The target was a bacterial DRTGG domain-containing protein.

Target sequence: MKLSEVIDVIDGKVLCCTDLLDKEVKFGFSSDLMSDVLTLRDDDILLITGLANVQSVRTAELSDINAIVLVRNKVATQAMIDMATDADIMIITTKHSMFKASGLLFGKGLSPIY

Starting minibinder sequence: MSKIEKLLEKQKKFLEENEEEFPEETKEIYKLFDKLMEKGLKKKIYKYKGYWLDEGIEKYPKSEIIKIILLTLEKIDEKN

Backbone model:
Amino acid sequence: MKLSEVIDVIDGKVLCCTDLLDKEVKFGFSSDLMSDVLTLRDDDILLITGLANVQSVRTAELSDINAIVLVRNKVATQAMIDMATDADIMIITTKHSMFKASGLLFGKGLSPIY
Amino acid sequence: MSKIEKLLEKQKKFLEENEEEFPEETKEIYKLFDKLMEKGLKKKIYKYKGYWLDEGIEKYPKSEIIKIILLTLEKIDEKN
């Protein structure tokens, strides 16, 4: 699933790294627990979270995740946007809750990790 | 005192206060930390875990902070 398709599915807004629109993701992972994200080993993960801060970006960077969906119209701080830009991580915001965004993406064929 | 030196002191204090409750995790943290310090990876360690030691300790359960410290060191070790 291309990130451009992810955006369409979740009625998303892109905040940075628009040059990644053609990048593909294979897996979705929905969590607010960064320790769980740090256990992930797969490539091409889309992180779906309500944690709108720099720690989510640092965790994604360390885990080789290049795309984050912020749920519930969470506002990304400028520090988060700057850090994500430097790390080549796209931030997408959506009005949907974590469950709704996850369900929409799963219904369109995004695979779970477990 | 530098930012990293302050974080080292916070780490030492946090681990000492929690080693009885989390003995196996703390042991592994000490091993991995010493290994990565000998490799000269001090700045990288604190790039990824500084917040958790500084502000995170007051916001998250001790078990979450211990897991994040350990998993962060494991990820850095795998990449280097």

All structures and effects described here were predicted rather than measured, and real binding may differ.

## Mutant 1: L71F, K79T

In binder helix 4, L71 lay against target S35, L38 and T39, while K79 contacted target L62 and formed a salt bridge with D64. The L71F/K79T variant was predicted to bind more strongly than the starting sequence, and it became the working design. F71 kept the same partners and T79 had no stable contact, suggesting that the larger ring covered its patch better, although neither change was tested alone.

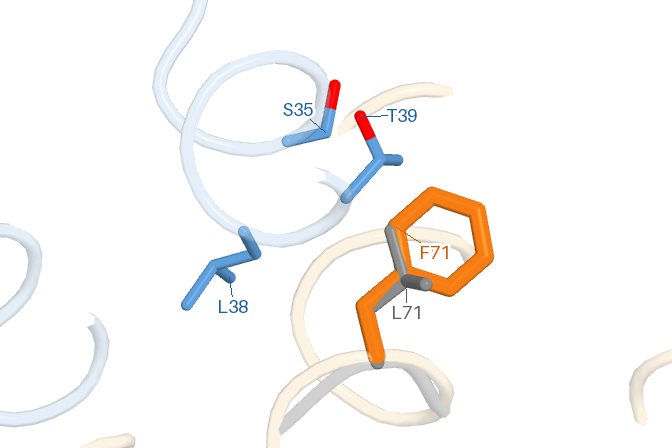
L71F beside target S35, L38 and T39, with the old side chain in gray, the new one in orange and target residues in blue. Only one of the repeated predictions is pictured each time, with dashes for its possible hydrogen bonds; the text follows the consensus of the predictions, so the two can differ.

## Mutant 2: Y48F

Y48, in binder helix 3, rested on target R58, E61 and L62. With Y48F introduced, the predicted affinity fell, and the mutant was set aside. Phenylalanine touched the same residues, so the contacts did not explain the cost of removing the hydroxyl.

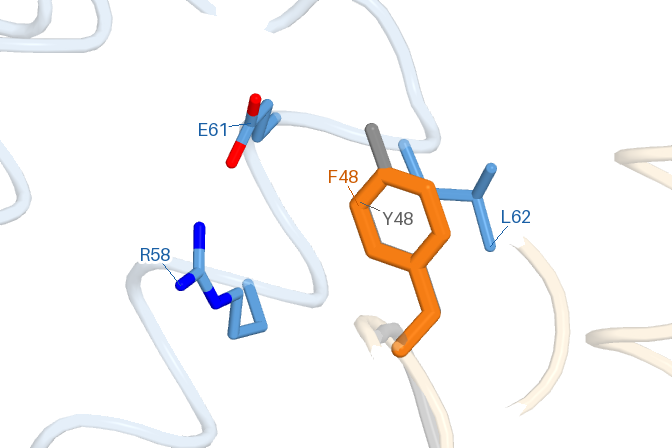
Y48F beside target R58, E61 and L62.

## Mutant 3: Y48F, Y51P, Y60F

Y48F was next combined with changes at binder Y51 (helix 3), which hydrogen-bonded to target Q55, and binder Y60 (a loop), which grazed target L51 and N53. The set was expected to strengthen the complex and was carried forward. F48 kept its partners, P51 fitted against target V54, Q55 and R58 with a backbone hydrogen bond to Q55, and F60 settled on target L51 and Q55. Closer nonpolar packing at positions 51 and 60 may have outweighed the cost of Y48F.

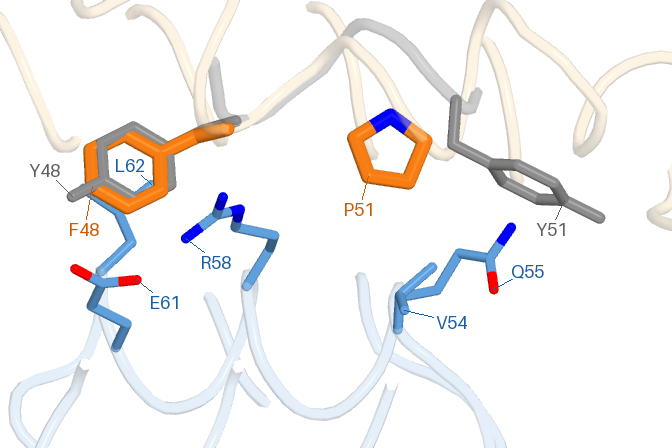
Y48F and Y51P with target V54, Q55, R58, E61 and L62.

## Mutant 4: E55D, I57L, K75R, T79K

Binder E55 and I57 (helix 3) and T79 (helix 4) had no stable contacts, while K75 hydrogen-bonded to the target backbone at L38 and L40 and touched L62 and S63. Together, the changes pushed predicted binding upward, and all were retained. D55 hydrogen-bonded to target Q55, R75 bonded to the target backbone at L40 and S63, and K79 regained target L62 and D64. Binder L57 stayed out of contact. The added polar links plausibly helped, though no single change could be credited.

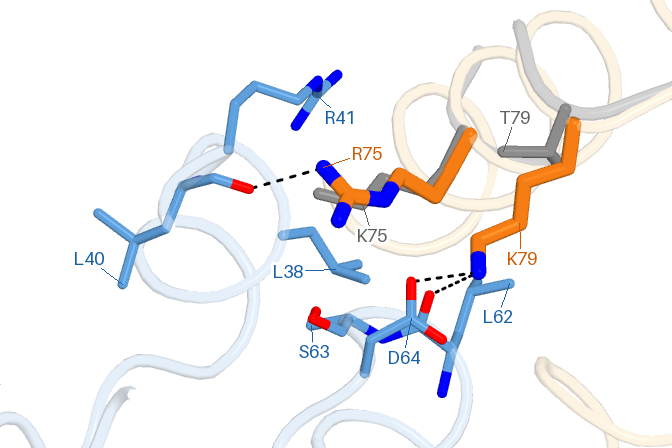
K75R and T79K with target L38, L40, R41, L62, S63 and D64.

## Mutant 5: F48L, F60W, E64D, E78G

Binder F48 lay on target R58, E61 and L62, and F60 on target L51 and Q55. In helix 4, E64 hydrogen-bonded to target M34 and S35, and E78 paired with target R41. These changes greatly weakened modelled binding, and they were discarded. No reliable binding arrangement emerged, so the loss could not be traced to particular contacts.

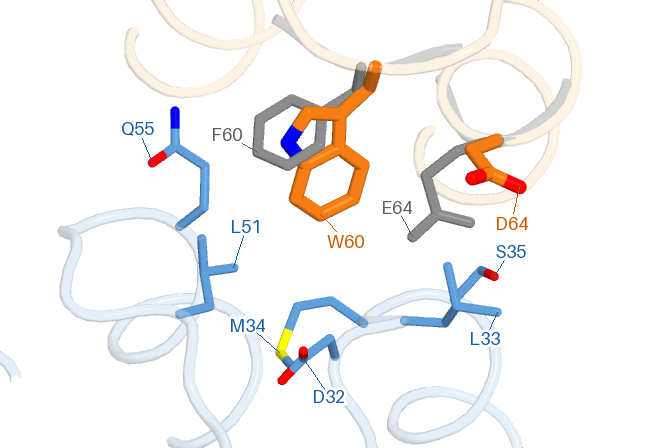
E64D and F60W, laid onto the earlier design's pose, near target M34, S35, L51 and Q55.

## Mutant 6: D34N

D34, in binder helix 2, had no lasting contact with the target. The D34N variant was predicted to bind far less strongly and was dropped. The binder could no longer be placed with confidence, a result that the interface contacts did not explain.

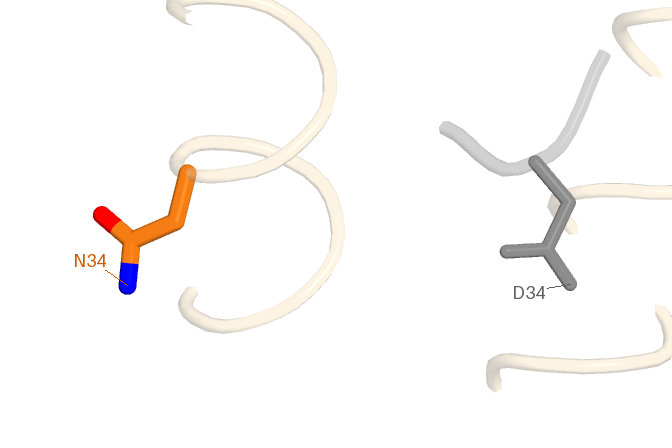
D34N laid onto the earlier design's pose, with no target residue close enough to draw.

## Mutant 7: I68V

I68, in binder helix 4, sat against target M34 and S35. With I68V introduced, the computed affinity held roughly steady, and the working design kept isoleucine. Valine touched target S35 and L38, so a smaller branched hydrophobic residue apparently served about as well.

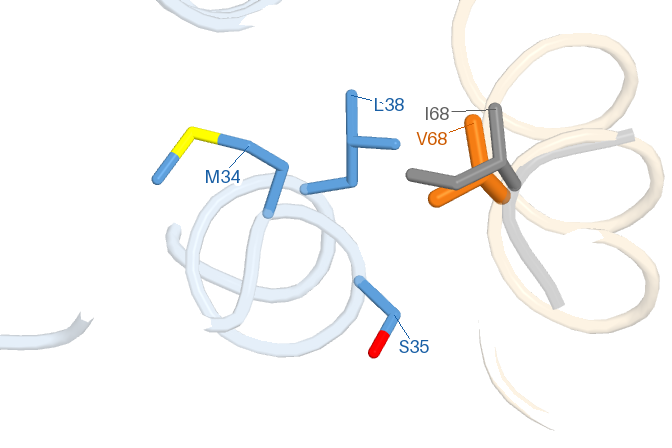
I68V beside target M34, S35 and L38.

## Mutant 8: K49L

K49, in binder helix 3, made no persistent contact with the target. K49L was expected to strengthen the complex and joined the working design. Leucine made no such contact either, so any benefit was presumably indirect, perhaps through stabilizing the helix that carried binder F48 and W52.

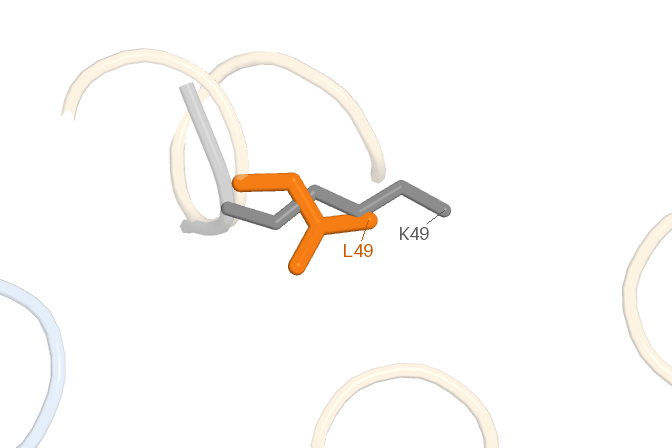
K49L, with no target residue close enough to draw.

## Mutant 9: F48N, D55Y, F71P

Binder F48 covered target R58, E61 and L62, D55 bonded to target Q55, and F71 covered target S35, L38 and T39. The changes drove predicted binding sharply downward and were rejected. No dependable pose remained to inspect, but two interface rings had been removed, and proline may have disrupted helix 4.

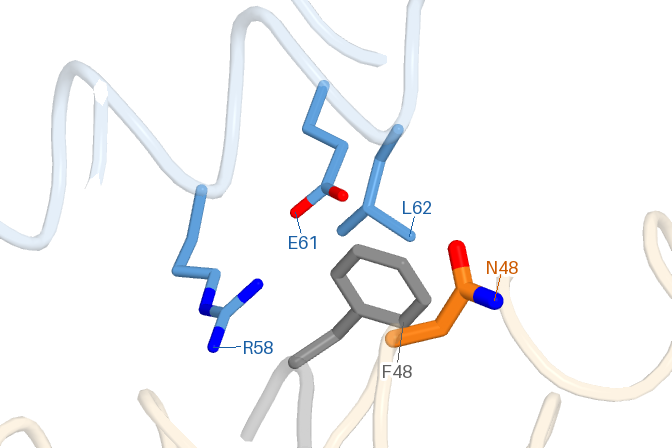
F48N beside target R58, E61 and L62.

## Mutant 10: G56R

G56, in binder helix 3, only brushed target Q55. G56R weakened modelled binding and was not kept. Arginine made marginal contact with target N53 and Q55, while binder D55 lost its hydrogen bond and F60 its packing. The long side chain may have crowded these neighbours away from the target.

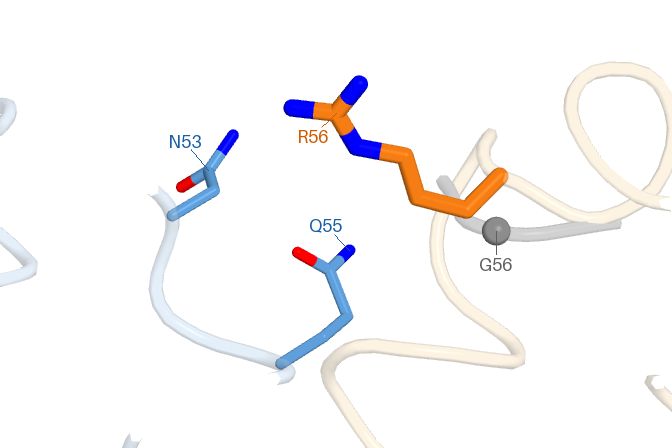
G56R near target N53 and Q55.

## Mutant 11: W52Y

W52, in binder helix 3, leaned on target M34 and Q55. The W52Y variant was predicted to bind about as strongly, and tryptophan stayed. Tyrosine gave up target M34 but hydrogen-bonded to T59 and the Q55 backbone, while binder F60 left target L51. The new polar contacts may have offset the lost packing.

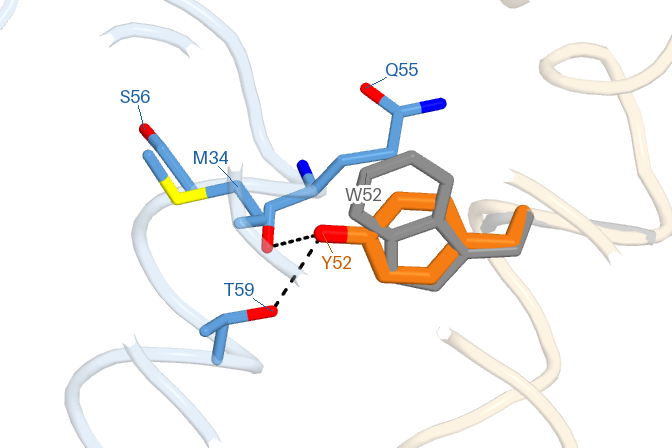
W52Y with target M34, Q55, S56 and T59.

## Mutant 12: E64N, I68E

Binder E64 hydrogen-bonded to the target backbone at M34 and S35 and to the S35 side chain, and I68 rested on both residues. With E64N and I68E introduced, the predicted affinity fell steeply, and the pair was discarded. N64 scarcely reached target L33, E68 took over the backbone bonds, and binder K67 lost target S35. The relocated carboxylate seemed a poor substitute, possibly because it put charge at a site suited to a hydrophobic residue.

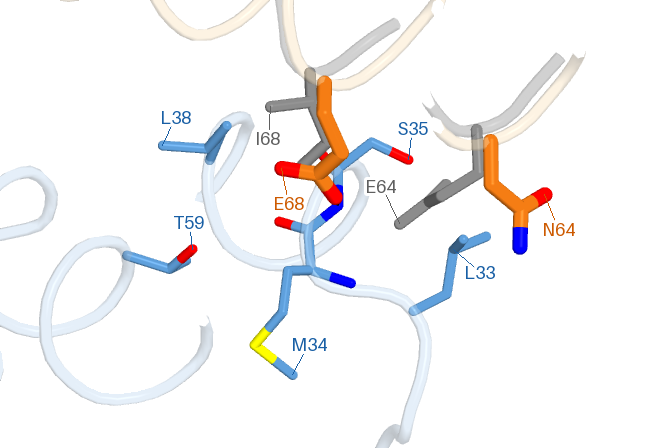
I68E and E64N with target L33, M34, S35, L38 and T59.

## Mutant 13: K47D, G56S, F60Y, T72Y

Binder K47 (helix 3) contacted target R58 and paired with E61, and T72 (helix 4) touched target L62. G56 skimmed target Q55, and F60 lay on target L51 and Q55. The combination was expected to weaken the complex and was not adopted. Y72 reached across target L38, R58, T59 and L62 and added hydrogen bonds, and S56 bonded to target Q55. However, D47 lost the salt bridge and Y60 lost most of its packing, which may have outweighed those gains.

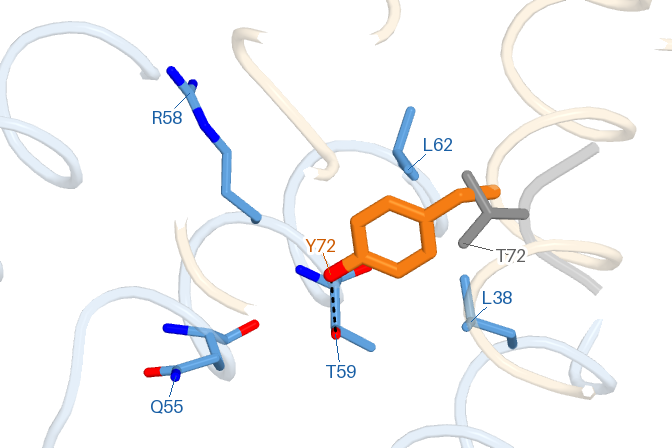
T72Y with target L38, Q55, R58, T59 and L62.

## Mutant 14: F48Y, F60Y, R75K, D77E

Binder F48 met target R58, E61 and L62, and F60 met target L51 and Q55. In helix 4, R75 engaged target L40, R41, L62 and D64, whereas D77 had no regular partner. The changes left predicted binding about where it was, and none was kept. Y48 retained its contacts, Y60 hydrogen-bonded to target N53, K75 bonded to the target backbone at L38 and L40, and E77 remained free. These conservative swaps were either individually mild or cancelled out.

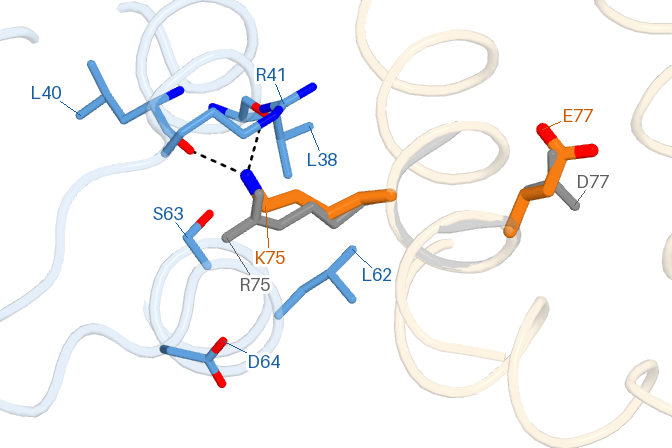
R75K and D77E with target L38, L40, R41, L62, S63 and D64.

## Mutant 15: F48N, I76M, E78V

Binder F48 spanned target R58, E61 and L62, I76 (helix 4) grazed target L62, and E78 paired with target R41. The changes weakened computed binding and were dropped. N48 held only target L62, M76 remained peripheral, and V78 had no stable contact. Reduced packing and the missing salt bridge were both plausible causes.

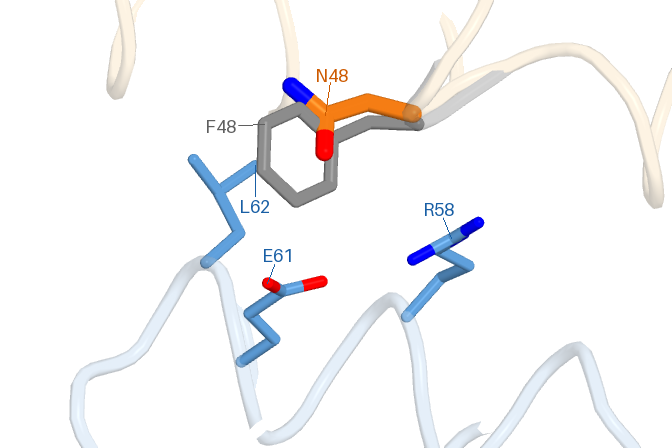
F48N with target R58, E61 and L62.

## Mutant 16: T72W

Binder T72 touched only target L62. The T72W variant was predicted to bind much less strongly, so threonine remained. Tryptophan contacted target L38, R58, T59 and L62, while binder R75 lost its salt bridge to target D64. As in the mutant containing T72Y, broader contact came with a poorer prediction, suggesting that a bulky ring here disturbed the surrounding fit.

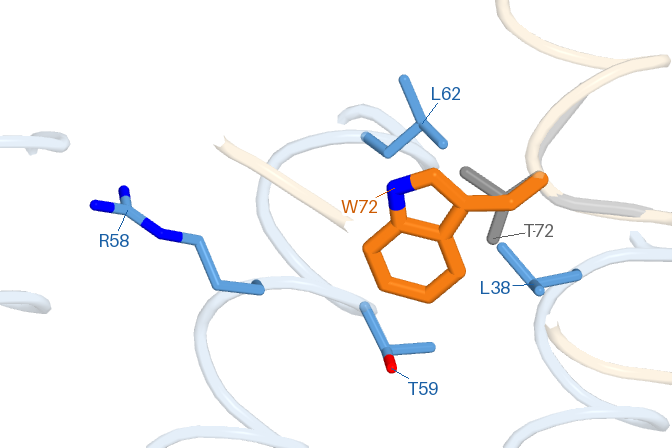
T72W with target L38, R58, T59 and L62.

## Mutant 17: K79L

Binder K79 lay against target L62, hydrogen-bonded to its backbone and paired with target D64. With K79L introduced, the modelled affinity was essentially unchanged, and lysine was retained. Leucine only brushed target L62, and binder R75 also lost its link to D64, implying that these salt bridges contributed little overall.

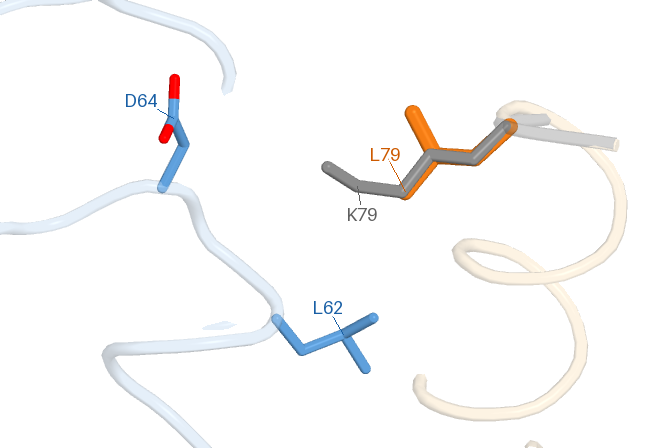
K79L beside target L62 and D64.

## Mutant 18: E64H, F71L, R75Q, I76W

Along binder helix 4, E64 bonded to target M34 and S35, and F71 covered target S35, L38 and T39. R75 engaged target L40, R41, L62 and D64, and I76 skimmed target L62. The set was expected to weaken the complex severely and was rejected. The model found no convincing placement, perhaps because several anchoring side chains were replaced at once.

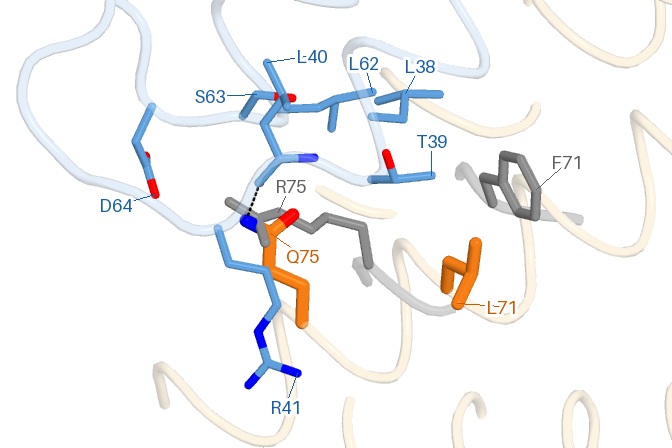
R75Q and F71L with target L38, T39, L40, R41, L62 and D64.

## Mutant 19: I68R, F71Y, R75Q, E78G

Binder I68 and F71 together covered target M34, S35, L38 and T39, while R75 bonded to the target backbone and E78 paired with target R41. The changes pushed predicted binding far downward and were not kept. The pose was too uncertain to assign contacts. A charge at hydrophobic position 68 and a helix-weakening glycine at 78 may have contributed.

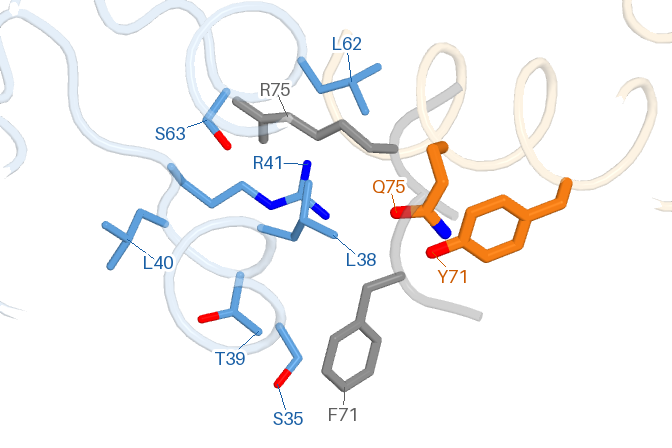
R75Q and F71Y with target S35, L38, T39, L40, R41 and L62.

## Final design and predicted preferences

The best design came from mutant 8 and carried Y48F, K49L, Y51P, E55D, I57L, Y60F, L71F and K75R. It was predicted to bind far better than the starting design, with a confidently modelled interface.

Final sequence: MSKIEKLLEKQKKFLEENEEEFPEETKEIYKLFDKLMEKGLKKKIYKFLGPWLDDGLEKFPKSEIIKIILFTLERIDEKN

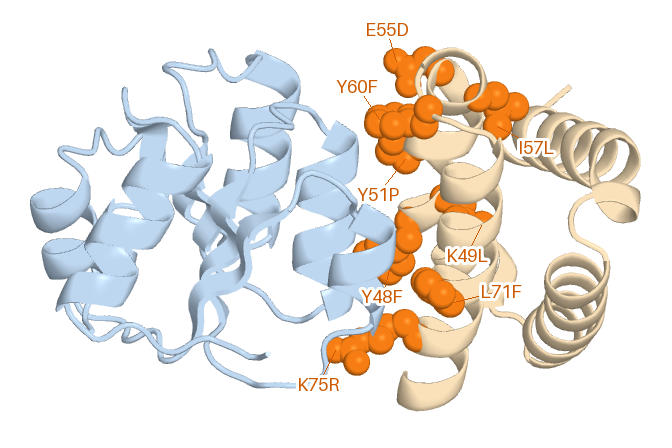
The final complex, with the target in pale blue, the binder in pale orange and side chains that differ from the start as orange spheres.

The predictions favored an interface carried by binder helices 3 and 4. On the helix 3 side, this meant an aromatic residue at 48 over target R58, E61 and L62, with K47 paired to target E61. Around target Q55, they favored binder P51, D55 and loop F60, each introduced alongside other changes, together with tryptophan or tyrosine at 52 and glycine at 56. On helix 4, they favored glutamate at 64 for the target backbone at M34 and S35, isoleucine or valine at 68, phenylalanine at 71 and a small threonine at 72. Arginine or lysine at 75 supplied bonds to the target backbone, E78 paired with target R41, and position 79 was tolerant.

The predictions argued against large rings at binder position 72 and arginine at 56. Less certainly, because the changes came in groups, they argued against charge at 68, proline at 71 and loss of the ring at 48 or the glutamates at 64 and 78. Positions away from the interface also mattered: leucine was favored over lysine at 49, and replacing binder D34 with asparagine was strongly disfavored.